Substitutions in a nanobody against a Silvimonas MliC family protein

The target was a MliC family protein from Silvimonas: MLHLAQKALVTGLLALPALAWATPEQINGRYECANGQAFTVQSNAEMSHVRIRYAYRILDLAQTPVASGAAWGDGEWLWHSKGADSFLEHDGNMIAFECHKVAD

The starting nanobody, numbered sequentially along its chain, was: QVQLQESGGGLVQAGGSLRLSCAASGSDIGLYNTTWYRQAPGKQREWVATMFSSGRLRYASSVEGRFTLSRDNAKNTVYLQMNSLKPEDTAVYYCNLIRDEVQYWGQGTQVTVSS

All structures and binding effects described here were computed, and none was measured.

Under L57->I, the predicted affinity of the nanobody fell sharply. L57, in CDR2, had made no lasting contact with the target, yet with isoleucine there the binder could no longer be placed reliably. The contacts did not explain this, although branching closer to the backbone may have disturbed the neighbouring binder residues R56 and R58, which both touched the target.

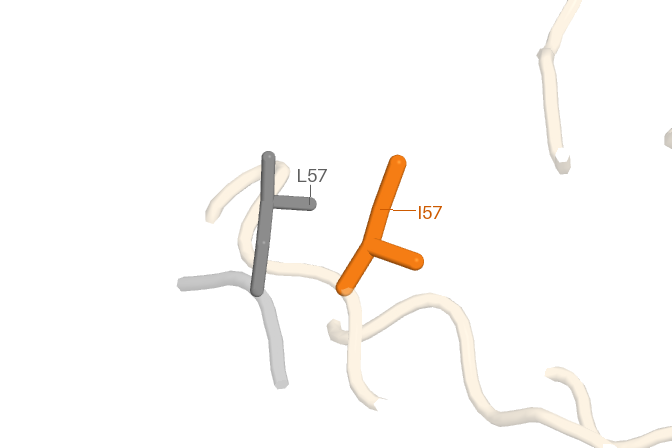
Close-up of L57->I, with the old side chain gray and the new one orange; target residues, otherwise blue, are too distant to be drawn. These views use one predicted model apiece and draw its polar contacts as dashes; the text goes by what most predictions agree on, which may be fewer bonds.

The F52->N variant showed greatly reduced predicted binding relative to the starting design. F52, also in CDR2, had rested against E32 and C33 on a target strand, and the asparagine variant found no convincing position on the target. A small polar amide probably could not replace the broad surface that the ring laid over that strand.

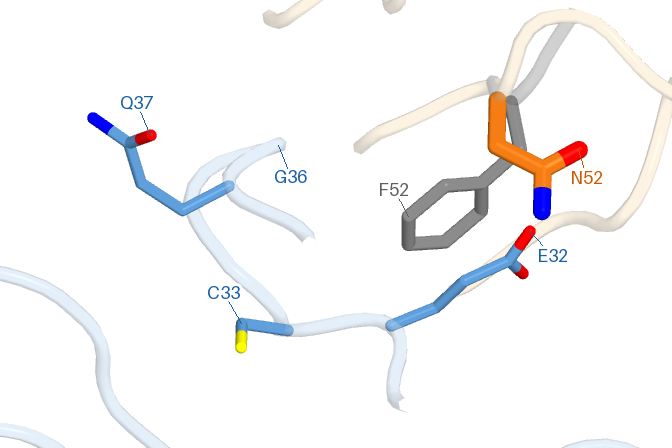
F52->N laid onto the earlier design's pose, with target residues E32, C33, G36 and Q37.

Our model suggested that R58->P severely hindered recognition of the target. This CDR2 arginine had lain against target A34 and H100 and held target E98 through both a salt bridge and a hydrogen bond to its backbone. With proline, the binding arrangement became uncertain. Proline has neither the reach nor the hydrogen bond donors of arginine, and it may also have strained the binder's backbone.

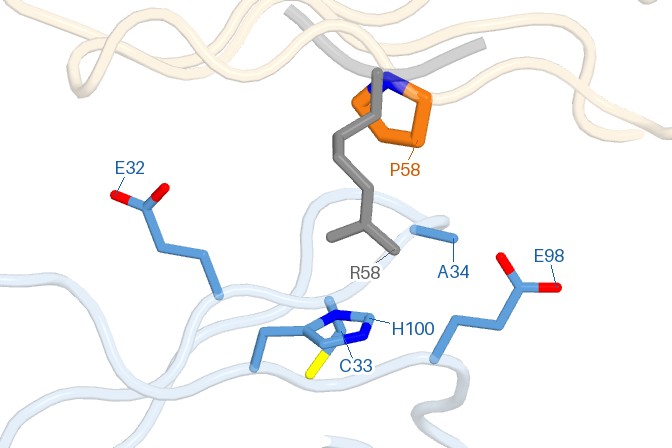
R58->P beside target residues E32, A34, E98 and H100.

Next came R58->S, which was predicted to worsen binding greatly and likewise gave no dependable complex. Serine does not restrict the backbone as proline does, so the simplest reading of both results was that a short side chain could not span the gap that arginine had crossed to target E98 and H100.

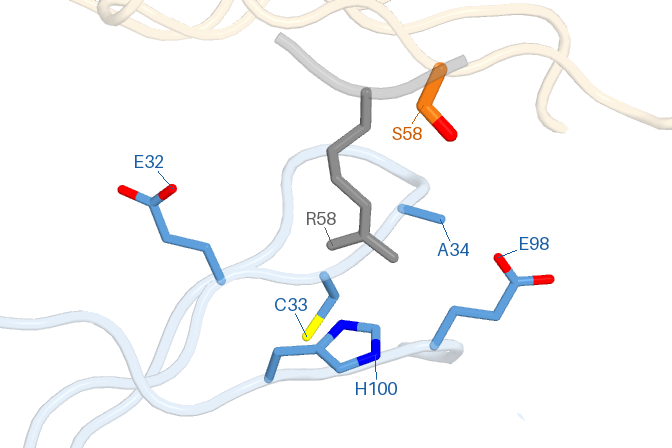
R58->S beside target residues E32, A34, E98 and H100.

Under I98->F, computed affinity dropped far below that of the starting design. The binder's I98, in CDR3, had sat against target G36, where the absence of a side chain lets a partner come close to the strand. No trustworthy placement emerged with phenylalanine, whose rigid ring may have been too bulky for so close an approach.

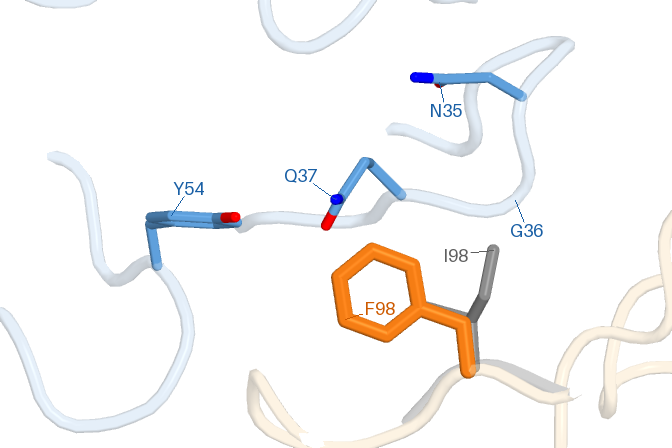
I98->F laid onto the earlier design's pose, with target residues N35, G36, Q37 and Y54.

The E101->M variant showed much weaker modelled binding. E101, in CDR3, had formed a salt bridge with target R57 while leaning on target Y54 and A55. Methionine offered a long, flexible chain without a charge, and the binder's position became unclear, which pointed to the lost salt bridge as a likely cause.

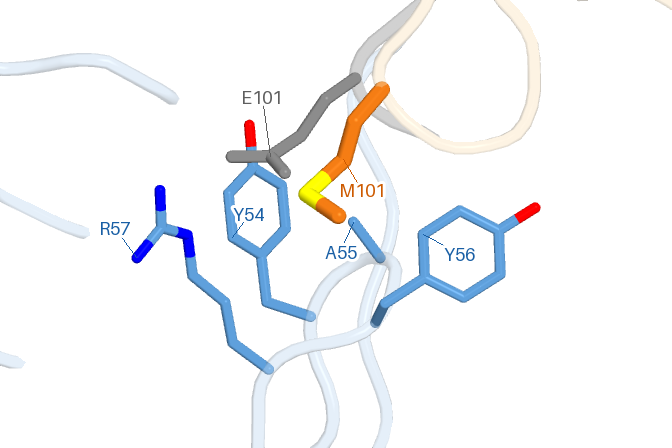
E101->M laid onto the earlier design's pose, with target residues Y54, A55 and R57.

The model suggested that E101->L also strongly hindered recognition, leaving no well-defined complex. Leucine could in principle have covered target Y54 and A55, but it could not pair with target R57. Taken with methionine, it implied that hydrophobic surface was a poor exchange for the carboxylate.

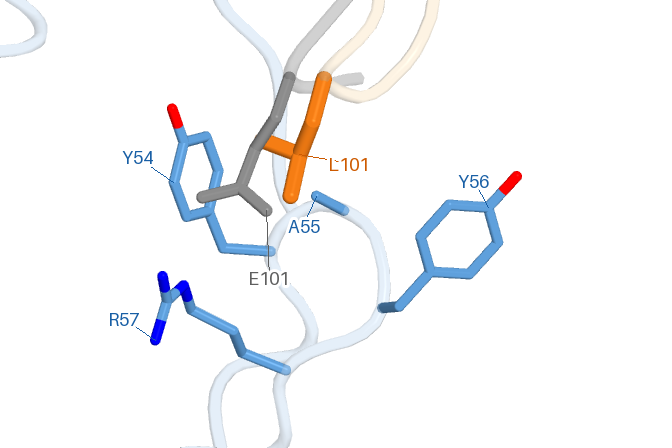
E101->L laid onto the earlier design's pose, with target residues Y54, A55 and R57.

Then came F52->Y, which made predicted binding far worse. Tyrosine retained the ring that had covered target E32 and C33, yet the variant could not be positioned with any certainty. Its added hydroxyl may have lacked room or a hydrogen bond partner. The starting design remained the best design so far.

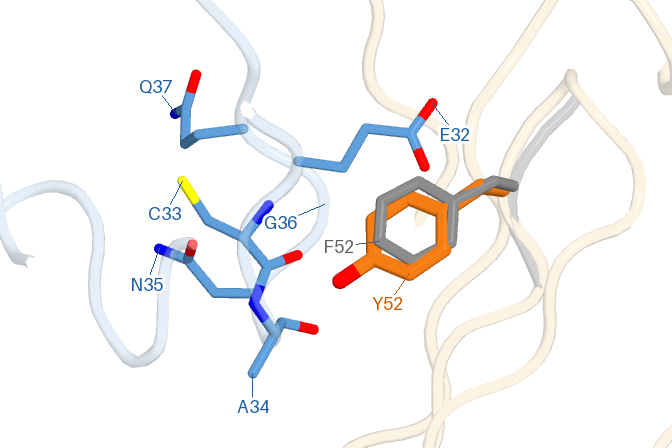
F52->Y laid onto the earlier design's pose, with target residues E32 through Q37.

Under D28->I, predicted affinity moved upward. Neither aspartate nor isoleucine at this CDR1 position kept in contact with the target, but new contacts appeared elsewhere: binder T35 met target N35, and the backbone of binder D100 formed a hydrogen bond to target Q37. The benefit was presumably indirect, perhaps through a change in how the loops settled. This variant became the best design so far, and I28 was carried forward.

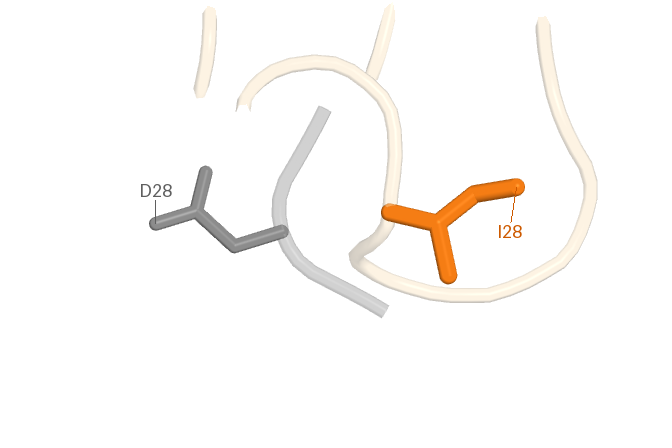
D28->I, with no target residue near enough to be drawn.

The R56->K variant, built on that new design, showed greatly reduced binding in the model. R56, in CDR2, had made a salt bridge with target E32 and rested on target V102. Lysine preserved the charge but gave no reliable complex, suggesting that arginine's longer reach or its flat guanidinium group mattered as well.

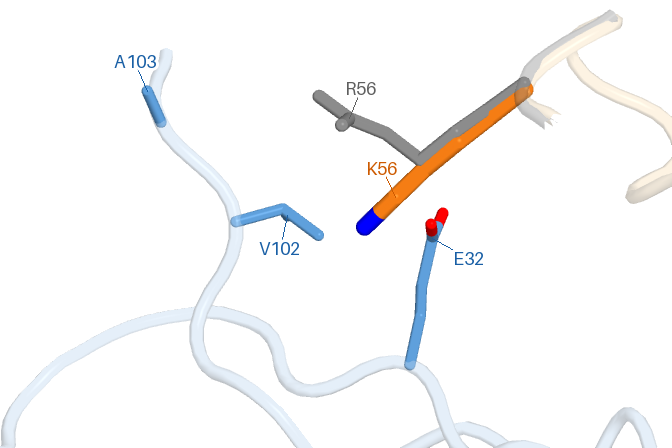
R56->K laid onto the earlier design's pose, with target residues E32, V102 and A103.

Our model suggested that F52->Y, now in the presence of I28, again badly hindered recognition. In the best design so far, F52 lay against target E32 and G36, and with tyrosine the binding arrangement was once more unresolved. The hydroxyl thus appeared to be unwelcome in either background.

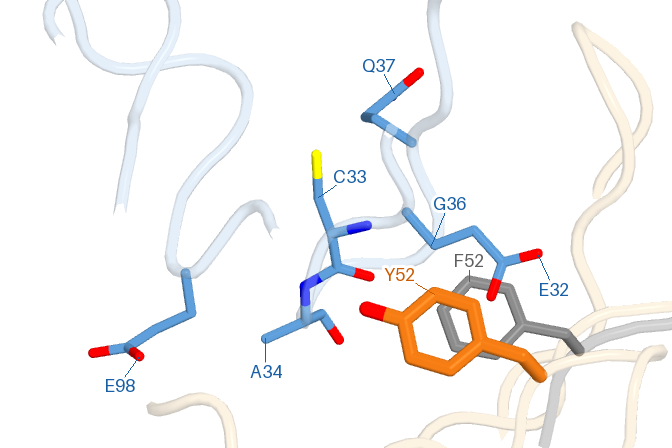
F52->Y beside target residues E32, C33, G36 and Q37.

The next substitution was D100->A, which left predicted binding about the same. In CDR3, D100 had touched target A55 and made a backbone hydrogen bond to target Q37, and alanine did both. The carboxylate therefore seemed dispensable, as one would expect when the hydrogen bond comes from the main chain. The substitution was not kept.

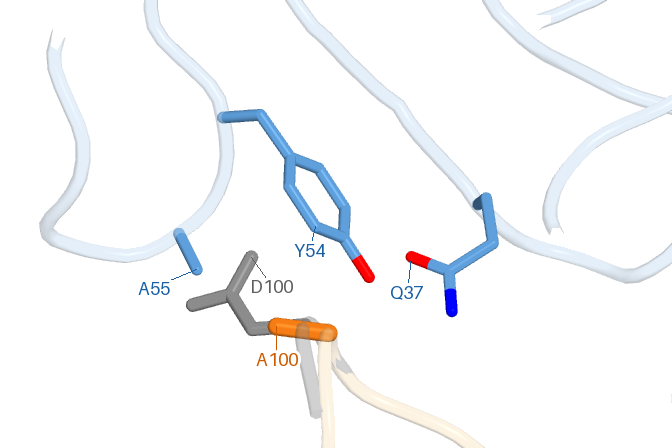
D100->A beside target residues Q37, Y54 and A55.

Under S54->T, computed affinity hardly moved. This CDR2 serine only grazed target E32, and threonine did no more. The extra methyl group apparently found nothing to gain or disturb at the edge of the interface, and serine stayed.

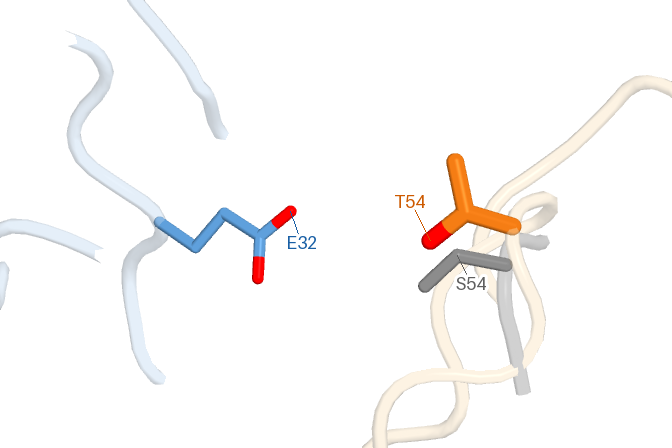
S54->T beside target residue E32.

The R56->H variant showed far poorer predicted binding than the best design so far, and its place on the target was left in doubt. Histidine is shorter than arginine and mostly uncharged at neutral pH, so it probably could neither pair with target E32 nor extend to target V102. Together with lysine, it argued for a specific need for arginine.

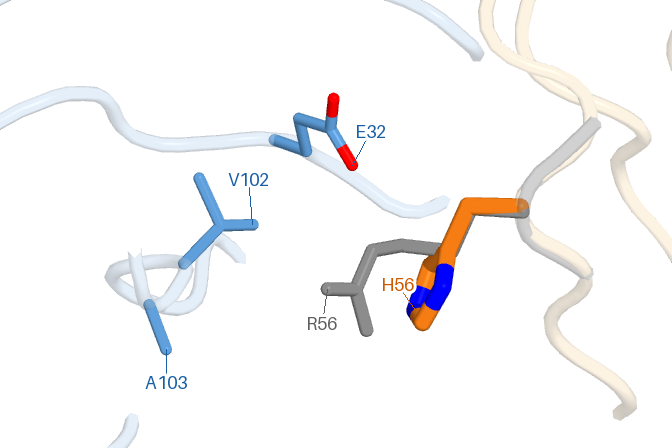
R56->H laid onto the earlier design's pose, with target residues E32, V102 and A103.

The model suggested that D100->Y did not appreciably affect recognition. Tyrosine preserved the backbone hydrogen bond to target Q37 and the contact with target A55, and it also reached target Y54. That added surface brought no evident benefit, consistent with a position that worked mainly through its backbone. Aspartate was retained.

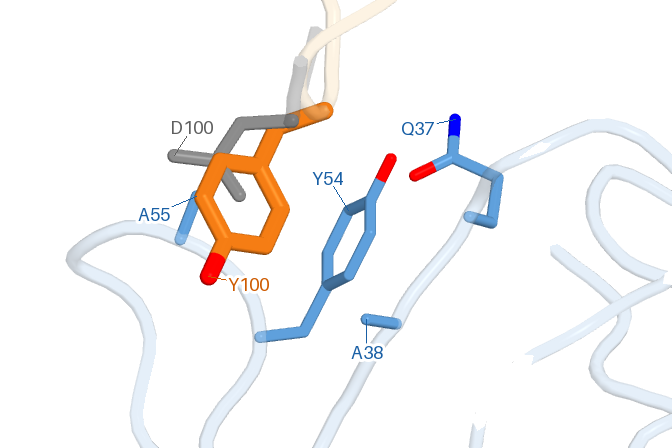
D100->Y beside target residues Q37, A38, Y54 and A55.

There followed L31->S, which left modelled binding essentially alone. Neither side chain at this CDR1 position engaged the target in any sustained way, which probably explained why a large change in size and polarity mattered so little. It was not carried forward.

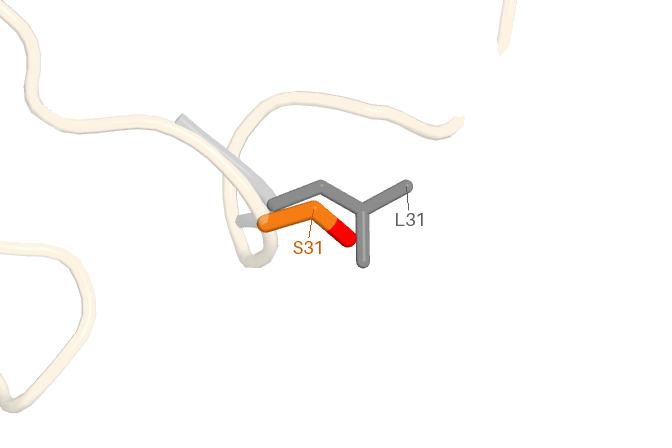
L31->S, with no target residue near enough to be drawn.

Under F52->L, predicted affinity fell steeply. Where phenylalanine had covered target E32 and G36, leucine yielded no credible binding arrangement, so hydrophobic character alone seemed insufficient. With asparagine and tyrosine also disfavored, the likely requirement was a flat ring without a polar tip.

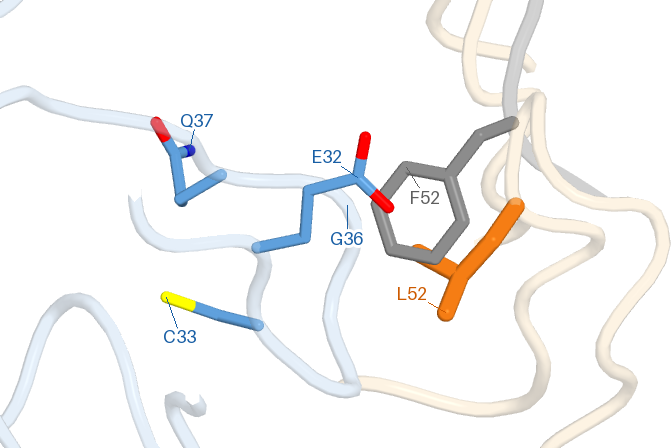
F52->L beside target residues E32, C33, G36 and Q37.

The I98->T variant showed a large loss of computed binding. In the best design so far, I98 lay against target G36 and Q37, whereas the threonine variant could not be placed securely. Threonine shares isoleucine's branching but is smaller and polar. Since the larger phenylalanine had also fared badly, the site appeared to select for both size and nonpolar character.

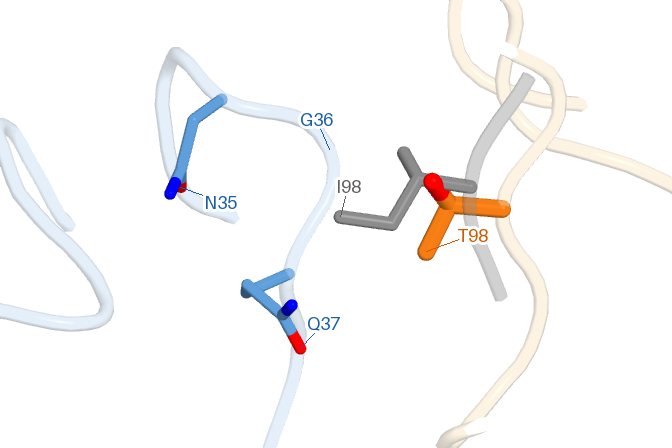
I98->T beside target residues N35, G36 and Q37.

Our model suggested that R58->Y enhanced recognition of the target. In the best design so far, arginine had hydrogen bonded to the backbones of target E32 and E98, formed a salt bridge with that same E98 and touched target H100. Tyrosine gave these up, and instead lay against target E32 and hydrogen bonded to it. Nearby, binder F52 gained contact with target Q37 and binder R56 settled against target E32, while binder T35 lost its contact with target N35. Unlike proline or serine, tyrosine was presumably long enough to reach the target, and a closer fit around E32 may have outweighed the lost salt bridge. The substitution was kept.

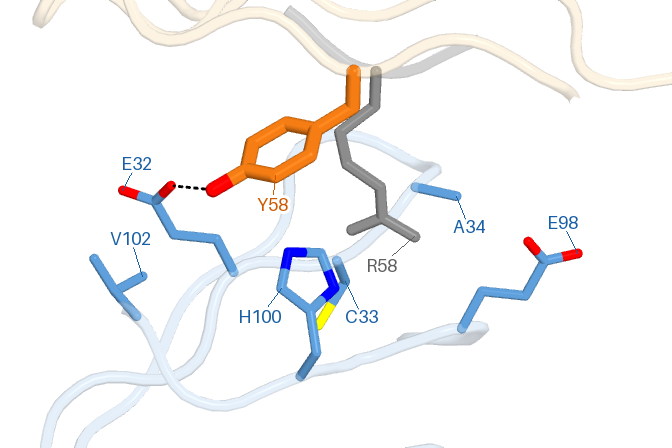
R58->Y beside target residues E32, A34, E98, H100 and V102.

The best design overall carried D28->I + R58->Y. It had a confidently modelled interface and was predicted to bind far better than the starting nanobody. Its sequence was: QVQLQESGGGLVQAGGSLRLSCAASGSIIGLYNTTWYRQAPGKQREWVATMFSSGRLYYASSVEGRFTLSRDNAKNTVYLQMNSLKPEDTAVYYCNLIRDEVQYWGQGTQVTVSS

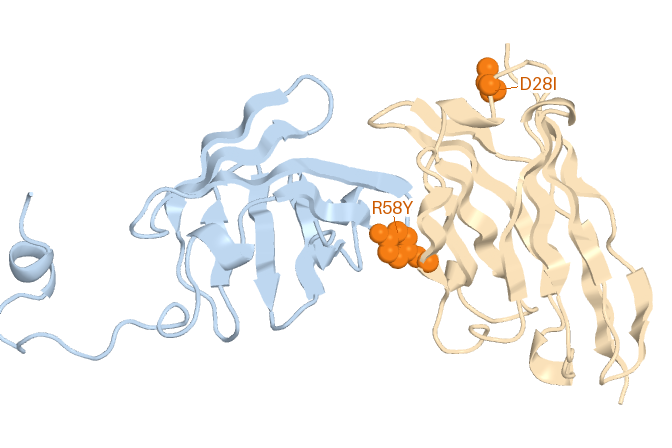
The whole final complex, with the target pale blue, the binder pale orange and the side chains changed by D28->I + R58->Y as orange spheres.

Taken together, the predictions favored a binder that covered the target from E32 to Q37, with CDR2 gathered around E32. On the binder, that meant phenylalanine at 52 to lie over target E32, G36 and Q37, arginine at 56 to pair with target E32 and reach target V102, and a long side chain able to hydrogen bond at 58, where tyrosine did better than arginine. Binder N33 hydrogen bonded to the backbone of target G36, and binder W47 and T50 to that of target A34, with W47 also resting on target A34 and F97. Those binder positions were never varied, so their preferences remained untested.

In CDR3, the predictions favored a medium-sized nonpolar residue, isoleucine, at 98 against target G36 and Q37, and glutamate at 101 to pair with target R57. Binder position 100 accepted both small and large side chains, and positions 31 and 54 tolerated the substitutions tried, all without gain. Away from direct contact, isoleucine was preferred to aspartate at binder position 28, and leucine to isoleucine at 57. The changes to avoid, on these predictions, were shortening the side chain at 58, trading the charge at 101 for a hydrophobic group, and altering size or polarity at 52 or 98. Even substitutions as conservative as F52->Y and R56->K carried a large predicted cost.